Edits to an antibody Fv against the OCT domain of the GTPase Obg

The antibody covered a surface of the OCT domain of Desulfitobacterium hafniense Obg where helices and their connecting loop lie beside the edge of a strand. All structures and binding changes described here were computed, and none was observed experimentally.

Target: TQASAPHRFELTREGDFFVVSGKEVEKHVQMTMFDREDGLYRFQNILKAMGIERALLDEGIKVGDKVRIAGIEFEWEE

Starting Fv: VH: EVQLVESGGGLVKPGGSLKLSCAASGFTFSSYNMSWVRQTPEKRLELVAHIFPDSSIKYYPDTVKGRFTISRDNAKNTLYLQMSSLKSEDTAMYYCTRLDSDYRQFDYWGQGTTLTVSS VL: DIVMTQSHKFMSTSVGDRVSITCKASQDIDDNLAWYQQRPGQSPKLLIYSADNRYTGVPDRFTGSGSGTDFTFTISSVQAEDLAVYYCQQGGILPITFGGGTKLEIK

Computed backbone of the complex, before any changes:
């Protein structure tokens, strides 16, 4: 129905992790290079553009909480 | 004179845990992405963990995520791999590697340490 | 995941011959391809990066070529110490993946 938008993702909890999944987000992660600056910047912008950052905030994520997205793990910062 | 020296390998039963260490010298450890790459008995190479210089981002393939944790202590120039819920498929030679992110290659490898998971 | 295929698991050659080892990627990886040498009992050693650049200290007889999906590693005049397994590796798309290796035997 209305859920055909290309920015769909699922947010779940697994242990201490906020877990984000979905084919589109996984594709973006797989296209992320091990580039120290450009890769991280593009990754952060993609999370914003897909509404993932807002979803994590709405779910109560706080600084220091752990996030896993398609194999990438990091601690949440503002 | 870049050196990477792994240690901590051994024989572990399925379901067990083991922590590997890698002592780094001859370069500014805190400036480099580091990885663990394993070589199976069939001689297949696969990346099992990757960590950024400040530990801000870590990467794990599906085969080990949730079971392996990479970490580093930049003050001690040491890279770690904590492994848990070990399976027979994890049997391999584990190499500590340095990644030059500009070239997307592993430009230095340690000698490796062997993990055997067997009943 | 990007599958890296080295079609020949074994190749036999003689000292002084030219030999070429191929590697094919399942998707376009531009020039993000490396070649490693692993001699018996040793860890892998980086020889070629970005498809065609020799790493520091690597002899001139080792060259690489290709882009996109088809890559070739060439030893222009094989020497006895070149007995090893040679691996290709893509670094363009996560996860980083390796070819299955080609063992070069010197007869």
């Amino acid at each position: 129905t209305q859920a055909s938008a290309p920015h769909r993702f699922e947010l779940t909890r697994e242990g201490d992790f906020f877990v984000v999944s979905g084919k589109e987000v996984e594709k973006h992660v797989q296209m992320t290079m091990f580039d120290r600056e450009d890769g991280l910047y593009r990754f952060q912008n993609i999370l914003k553009a897909m509404g993932i950052e807002r979803a994590l905030l709405d779910e109560g994520i706080k600084v220091g909480d752990k996030v896993r997205i398609a194999g990438i793990e990091f601690e949440w910062e503002e | 004179e870049v050196q990477l020296v792994e240690s901590g390998g051994g024989l572990v039963k399925p379901g067990g845990s083991l922590k590997l260490s890698c002592a780094a010298s001859g370069f500014t450890f805190s400036s480099y992405n580091m990885s663990w790459v394993r070589q199976t008995p069939e001689k297949r190479l696969e990346l099992v963990a990757h960590i950024f210089p400040d530990s801000s981002i870590k990467y794990y393939p599906d085969t080990v995520k949730g079971r392996f944790t990479i970490s580093r202590d930049n003050a001690k120039n040491t890279l770690y791999l904590q492994m848990s819920s070990l399976k027979s498929e994890d049997t391999a030679m584990y190499y500590c590697t340095r990644l030059d992110s500009d070239y997307r290659q592993f430009d230095y490898w340690g000698q490796g340490t062997t993990l055997t998971v067997s009943s | 995941d990007i599958v890296m295929t080295q079609s020949h698991k074994f190749m036999s050659t003689s000292v002084g011959d030219r030999v070429s080892i191929t590697c094919k990627a399942s998707q376009d990886i531009d020039d993000n391809l490396a070649w490693y040498q692993q001699r018996p009992g040793q860890s892998p050693k980086l020889l070629i990066y970005s498809a065609d650049n020799r790493y520091t200290g690597v002899p001139d007889r080792f060259t690489g070529s290709g882009s996109g999906t088809d890559f070739t590693f060439t030893i222009s005049s094989v020497q006895a110490e070149d007995l090893a397994v040679y691996y290709c590796q893509q670094g363009g798309i996560l996860p980083i993946t390796f070819g299955g290796g080609t063992k070069l035997e010197i007869k």

Heavy and light chain residues carry the prefixes H: and L:, and unprefixed residues belong to the target. Numbering is sequential along each chain. Each design was built on, and compared with, the best design so far, initially the starting Fv.

The first design, H:L99M + H:R104W, altered CDR-H3, where H:Leu99 had no steady target contact and H:Arg104 packed on Met33. It was a poorer predicted binder. No reliable pose emerged, so the cause was unclear.

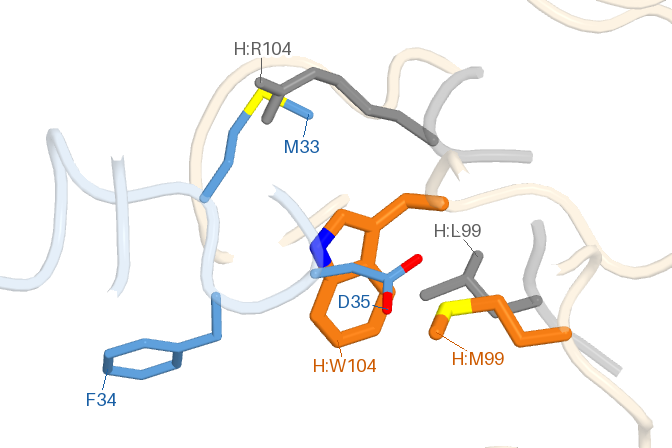
H:R104W + H:L99M near Met33, Phe34 and Asp35, with old side chains gray, new ones orange and target residues blue. Throughout, dashed lines are the polar contacts of just the one model drawn; some don't hold up in repeat predictions, and the text doesn't count them.

H:R104S + L:G91L replaced the same arginine and a CDR-L3 glycine that grazed Met33. Predicted binding was essentially unchanged, and neither edit was kept. H:Ser104 only brushed Asp35, L:Leu91 found no steady partner, and L:Leu94 lost its backbone hydrogen bond with Gln30. The arginine's packing appeared dispensable.

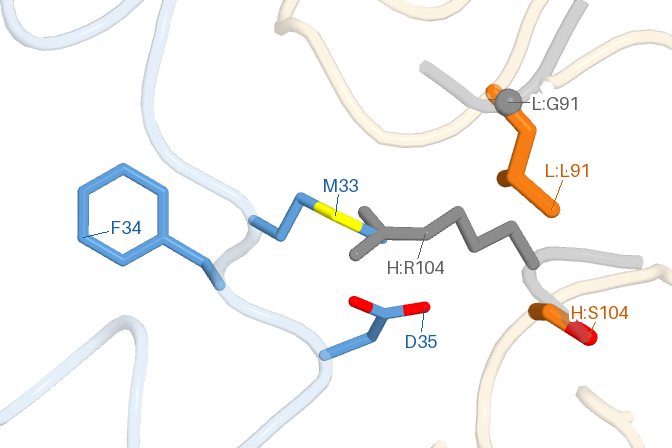
H:R104S + L:G91L near Met33, Phe34 and Asp35.

In H:F52Y + L:G92R, the original CDR-H2 phenylalanine rested on Leu40 and the glycine skimmed Met33. The pair performed about as well as the start in silico and was set aside. H:Tyr52 packed on Phe34 instead, L:Arg92 made only glancing contacts, and L:Ile93 reached Met31, suggesting an even trade.

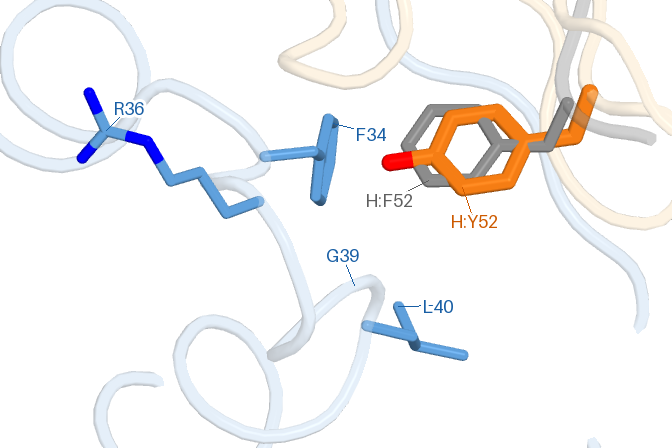
H:F52Y with Phe34, Arg36 and Leu40.

H:S56N + H:Y59P + H:S101K changed a serine lying lightly against Glu73 to Glu75, a tyrosine packed on Gly71 and Ile72, and a serine grazing Arg36. A predicted loss followed, with no dependable pose. Proline was a plausible culprit, since it removed the aromatic ring and would constrain the backbone between H:Lys58 and H:Tyr60, which paired with Glu73 and Gly71.

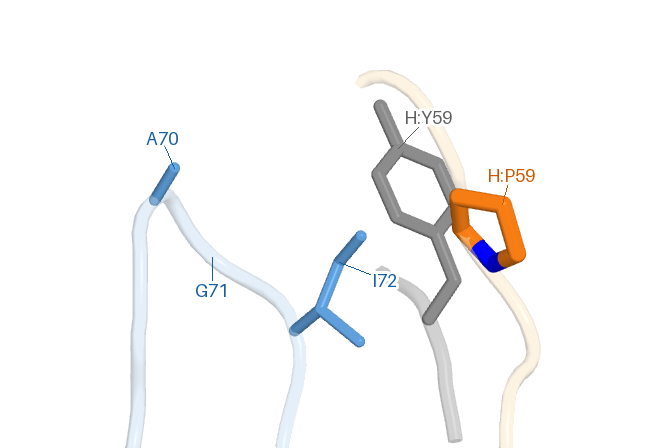
H:Y59P with Ala70, Gly71 and Ile72.

H:S101R + L:L94M + L:I96V revisited the serine near Arg36. L:Leu94 packed on Gln30 and Phe34 and bonded to the Gln30 backbone, while L:Ile96 had no steady contact. This design underperformed in silico and could not be placed with confidence. A positive charge near Arg36, or the loss of leucine's branched shape, may have contributed.

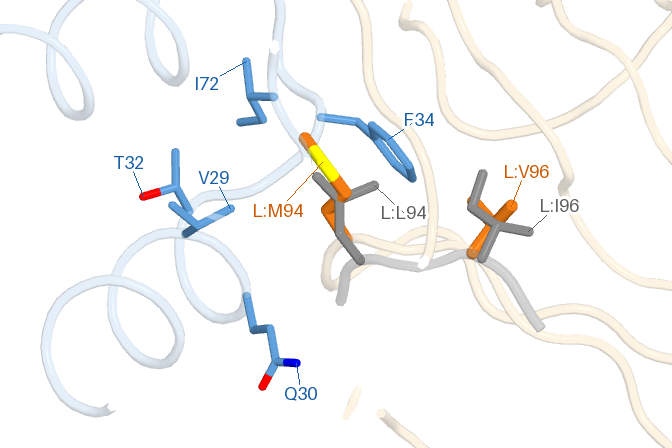
L:L94M + L:I96V near Val29, Gln30, Phe34 and Ile72.

H:S56N + H:I57Y edited neighbours in CDR-H2: the serine barely reached Glu73 to Glu75, and the isoleucine packed on Leu40. The result was a better predicted binder and became the best design so far. H:Asn56 packed on Phe74 and Glu75 and hydrogen-bonded to Glu77 and the Glu75 backbone. H:Tyr57 spread across Leu40, Phe43, Ile72 and Phe74 and bonded to Gln44, while H:Phe52 gained Met33 and Ile72. Fuller coverage of this hydrophobic patch and its polar rim probably outweighed the costs: the backbone bonds to Gly71 and Gln30 and the H:Arg104 packing lapsed, and H:Lys65 approached the like-charged Arg68.

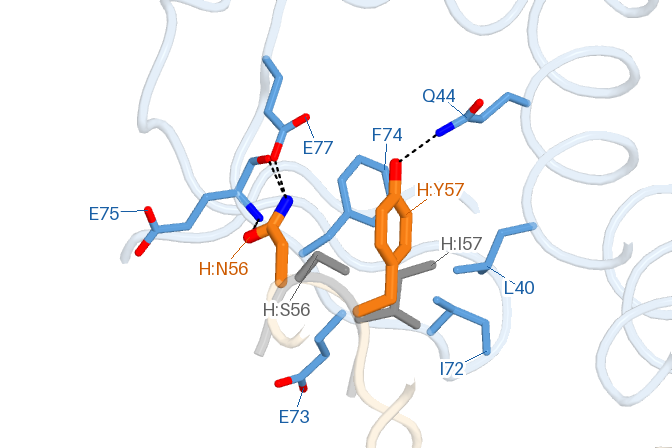
H:I57Y + H:S56N with Leu40, Gln44, Ile72, Phe74, Glu75 and Glu77.

L:G92A + L:I93H replaced a glycine that brushed Gln30 and an isoleucine that packed on it. There was no appreciable predicted change, and the pair was not retained. The alanine had no steady contact and the histidine only grazed Gln30, so close packing here seemed to matter little.

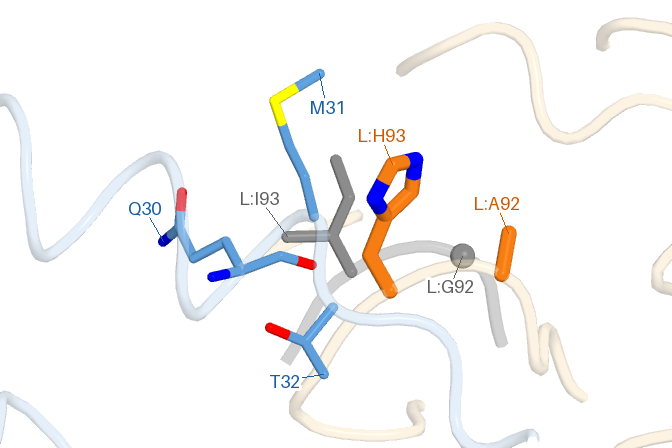
L:I93H + L:G92A beside Gln30, Met31 and Thr32.

H:N33L + L:P95N exchanged a CDR-H1 asparagine just touching Phe34 and a CDR-L3 proline with no steady target contact. This brought a large predicted gain, and both edits were carried forward. H:Leu33 made no steady contact, but the backbone of L:Asn95 hydrogen-bonded to Gln30. H:Tyr59 also bonded to Gln30, and the backbone pairings of H:Tyr60 with Gly71 and L:Leu94 with Gln30 returned. Replacing proline frees a backbone NH and may have let the loop settle around Gln30, although an indirect effect of the leucine could not be excluded.

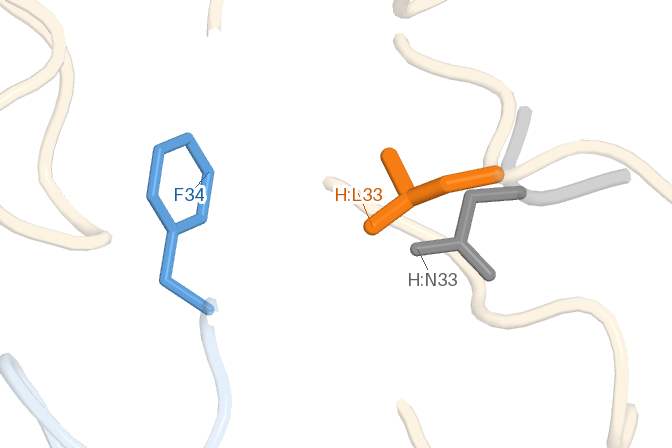
H:N33L with Phe34.

Next came H:S101T + H:Y103E + L:I93H. The serine grazed Arg36, the tyrosine had no steady partner, and the isoleucine packed on Gln30. The design outperformed its parent in silico and became the best design so far. H:Thr101 still grazed Arg36, H:Glu103 skimmed Asp35, and L:His93 packed on Gln30. These small contact changes did not explain the gain.

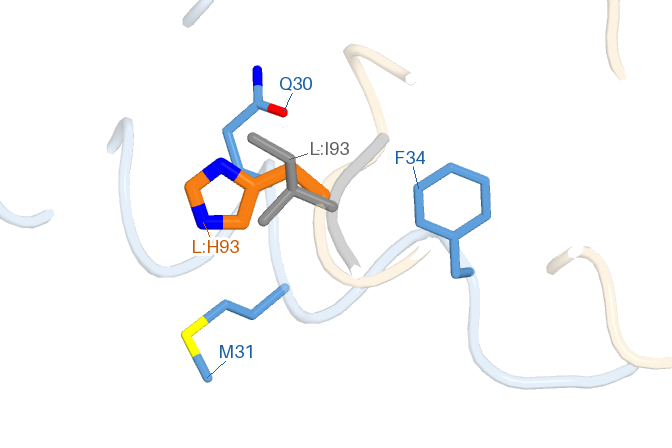
L:I93H with Gln30, Met31 and Phe34.

H:Y57F + H:Y59R altered both CDR-H2 tyrosines. H:Tyr57 now lay on Leu40, Phe43 and Phe74 without its Gln44 bond, and H:Tyr59 bonded to Gln30 while packing on Gly71 and Ile72. The outcome was a predicted loss. H:Phe57 still covered the patch, and H:Arg59 kept its packing but bonded to the Ala70 backbone instead of Gln30. Backbone bonds from H:Tyr60, L:Leu94 and L:Asn95 disappeared, suggesting that H:Tyr59 had helped hold the strand and Gln30 contacts together.

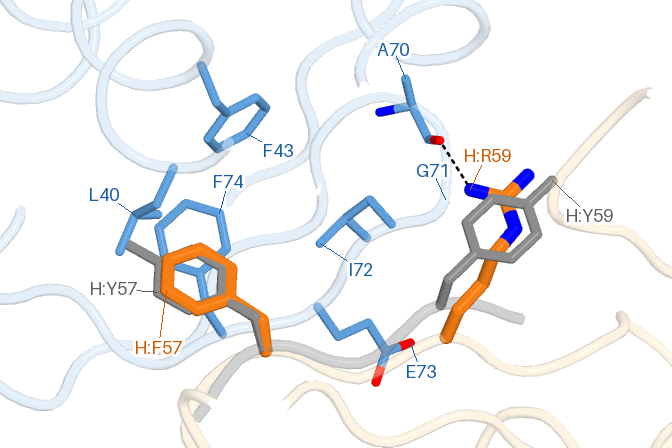
H:Y57F + H:Y59R with Leu40, Phe43, Ala70, Gly71, Ile72 and Phe74.

H:Y57D + H:T101R + L:H93Y replaced the tyrosine on the hydrophobic patch, the threonine grazing Arg36 and the histidine on Gln30. It was a far poorer predicted binder, with no trustworthy pose. A short, charged aspartate would suit the patch badly and arginine might repel Arg36, but their effects could not be separated.

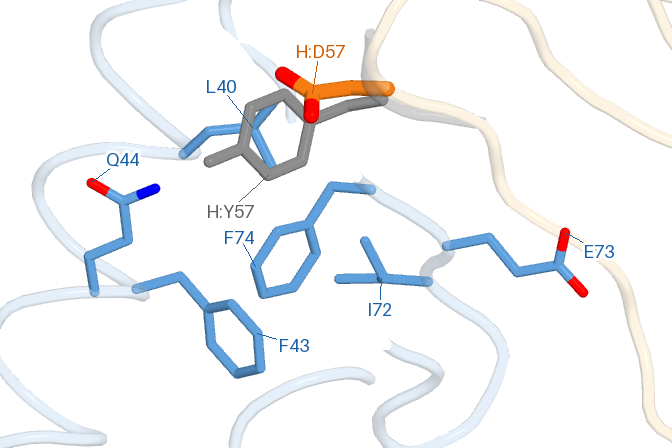
H:Y57D near Leu40, Phe43, Ile72 and Phe74.

H:Y59Q + H:L99M + L:H93F changed the tyrosine bridging Gln30 and the strand, a leucine that by now packed on Phe34, and the histidine on Gln30. The predicted loss was large. H:Gln59 kept only Ile72, H:Met99 had no steady contact, and L:Phe93 barely met Gln30. L:Leu94 also lost its bonds and packing to Gln30, consistent with that whole side of the interface loosening.

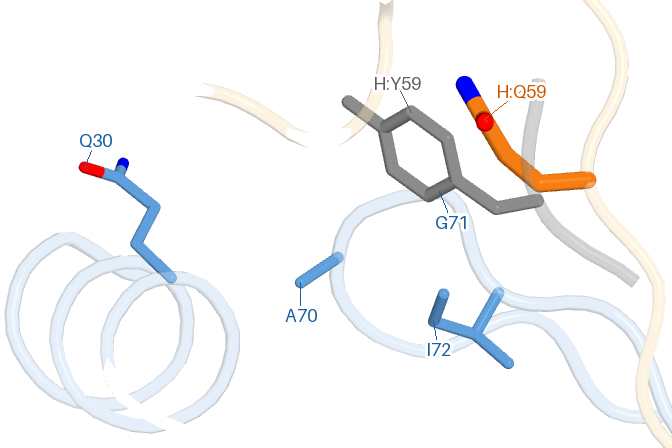
H:Y59Q with Gln30, Gly71 and Ile72.

In H:R104I + L:G91E, the arginine had only brushed Asp35 and the glycine lacked a steady contact. The design underperformed by a wide margin in silico. H:Ile104 packed on Met33 and L:Glu91 found no partner, while H:Tyr59 and L:Leu94 lost hydrogen bonds to Gln30, and H:Tyr60 to Gly71. Serine and leucine had been tolerated at these positions in the starting Fv, so the new charge or branching may have disturbed the loops indirectly.

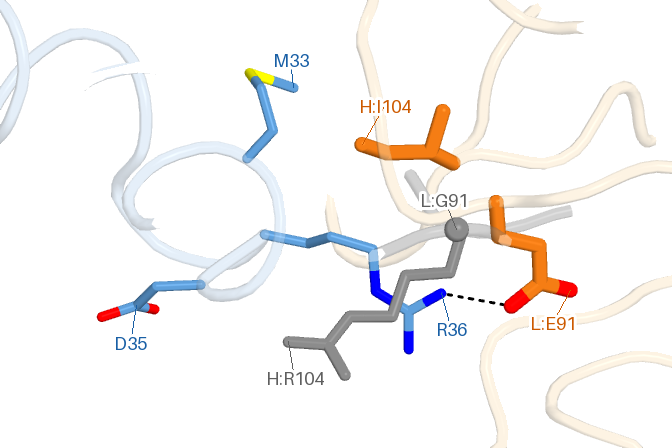
H:R104I + L:G91E near Met33, Asp35 and Arg36.

H:K58H + H:D102V replaced a lysine whose backbone paired with Glu73 and an aspartate grazing Arg36. A much poorer predicted binder resulted. H:His58 kept the pairing and added a bond to the Glu73 backbone, H:Val102 had no steady contact, and H:Arg104 reached Phe34. However, the same Gln30 and Gly71 bonds broke as in the preceding design. Both edits removed a charge complementary to a nearby target residue, which may have mattered.

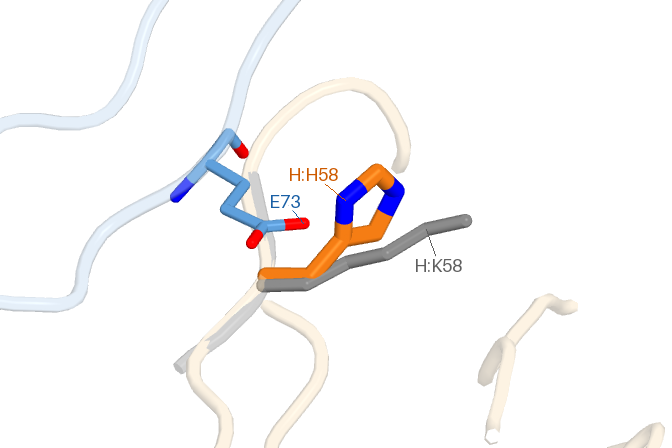
H:K58H with Glu73.

H:N56R + H:Y57R changed the asparagine bonded to Glu75 and Glu77 and the tyrosine on the hydrophobic patch. The pair underperformed in silico. H:Arg56 kept the Glu75 bond and formed a salt bridge with Glu77, but H:Arg57 packed only on Phe43 and Ile72. The pose shifted, breaking the bonds of H:Tyr59 to Gln30 and H:Tyr60 to Gly71. The salt bridge apparently could not offset these losses and the thinner hydrophobic coverage.

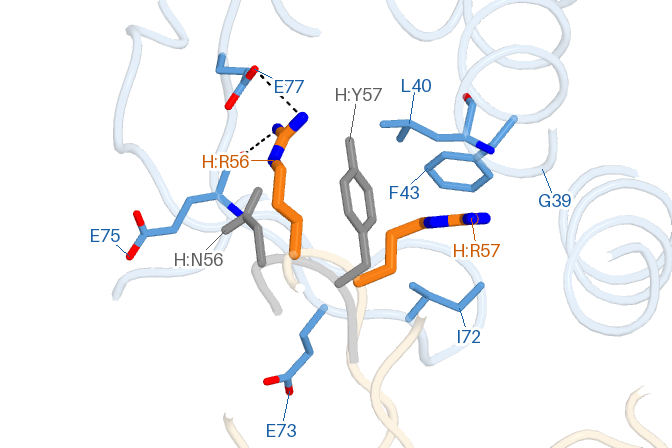
H:Y57R + H:N56R with Leu40, Phe43, Ile72, Glu75 and Glu77.

H:Y59S + H:D102Y + L:I96V replaced the bridging tyrosine, the aspartate near Arg36 and an isoleucine without steady target contact. This gave a large predicted loss. H:Ser59 bonded to the Gly71 backbone, H:Tyr102 bonded to and packed on Arg36, and L:Val96 remained without a partner. H:Tyr60 and L:Leu94 lost their backbone pairings, probably in part because serine could not span from the strand to Gln30.

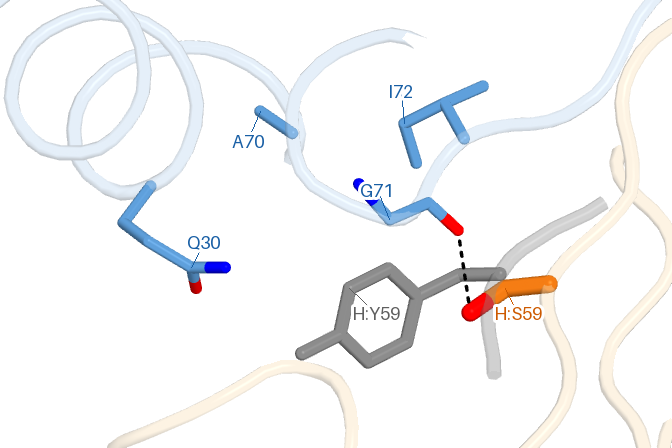
H:Y59S with Gln30, Gly71 and Ile72.

H:Y57L + L:L94I + L:I96Y altered the tyrosine on the patch, the leucine that bonded to Gln30 and packed on Gln30, Phe34 and Ile72, and the same non-contacting isoleucine. It was a markedly poorer predicted binder and yielded no reliable pose. The first two edits preserved hydrophobicity, so side-chain shape may have been decisive, or the bulkier L:Tyr96 may have crowded its surroundings.

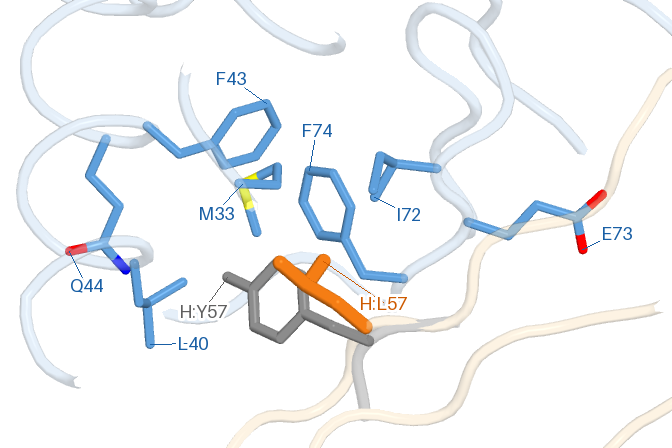
H:Y57L, overlaid on the parent design's pose, with Leu40, Phe43, Ile72 and Phe74.

The best design overall carried H:N33L + H:S56N + H:I57Y + H:S101T + H:Y103E + L:I93H + L:P95N. It was a far better predicted binder than the start, with a confidently modelled interface.

Final Fv: VH: EVQLVESGGGLVKPGGSLKLSCAASGFTFSSYLMSWVRQTPEKRLELVAHIFPDSNYKYYPDTVKGRFTISRDNAKNTLYLQMSSLKSEDTAMYYCTRLDTDERQFDYWGQGTTLTVSS VL: DIVMTQSHKFMSTSVGDRVSITCKASQDIDDNLAWYQQRPGQSPKLLIYSADNRYTGVPDRFTGSGSGTDFTFTISSVQAEDLAVYYCQQGGHLNITFGGGTKLEIK

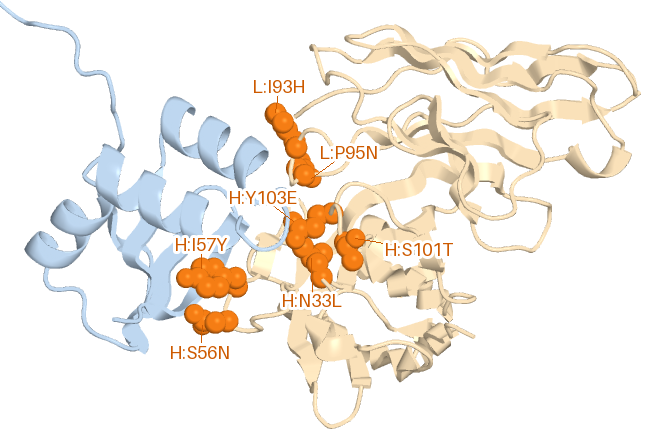
The final complex, with the target pale blue, the binder pale orange and side chains that differ from the start as orange spheres.

Because edits always came in groups, preferences at single positions remained inferences. The predictions favored a large aromatic residue at H:57 over Leu40, Phe43 and Phe74, beside asparagine at H:56 bonding to Glu75 and Glu77. They favored backbone pairing of H:Lys58 and H:Tyr60 with the target strand, and tyrosine at H:59 to link that strand to Gln30. Leucine at L:94 and a residue with a free backbone NH at L:95, here asparagine, completed the hold on Gln30, while H:Phe52 and H:Leu99 added hydrophobic packing on Ile72 and Phe34.

The predictions argued against charged or smaller residues at H:57, replacing H:Tyr59 or L:Leu94, and positive charge at H:101 near Arg36. Once the hydrogen bonds to Gln30 and Gly71 were in place together, every design that broke them was a poorer predicted binder, whatever contacts it gained elsewhere.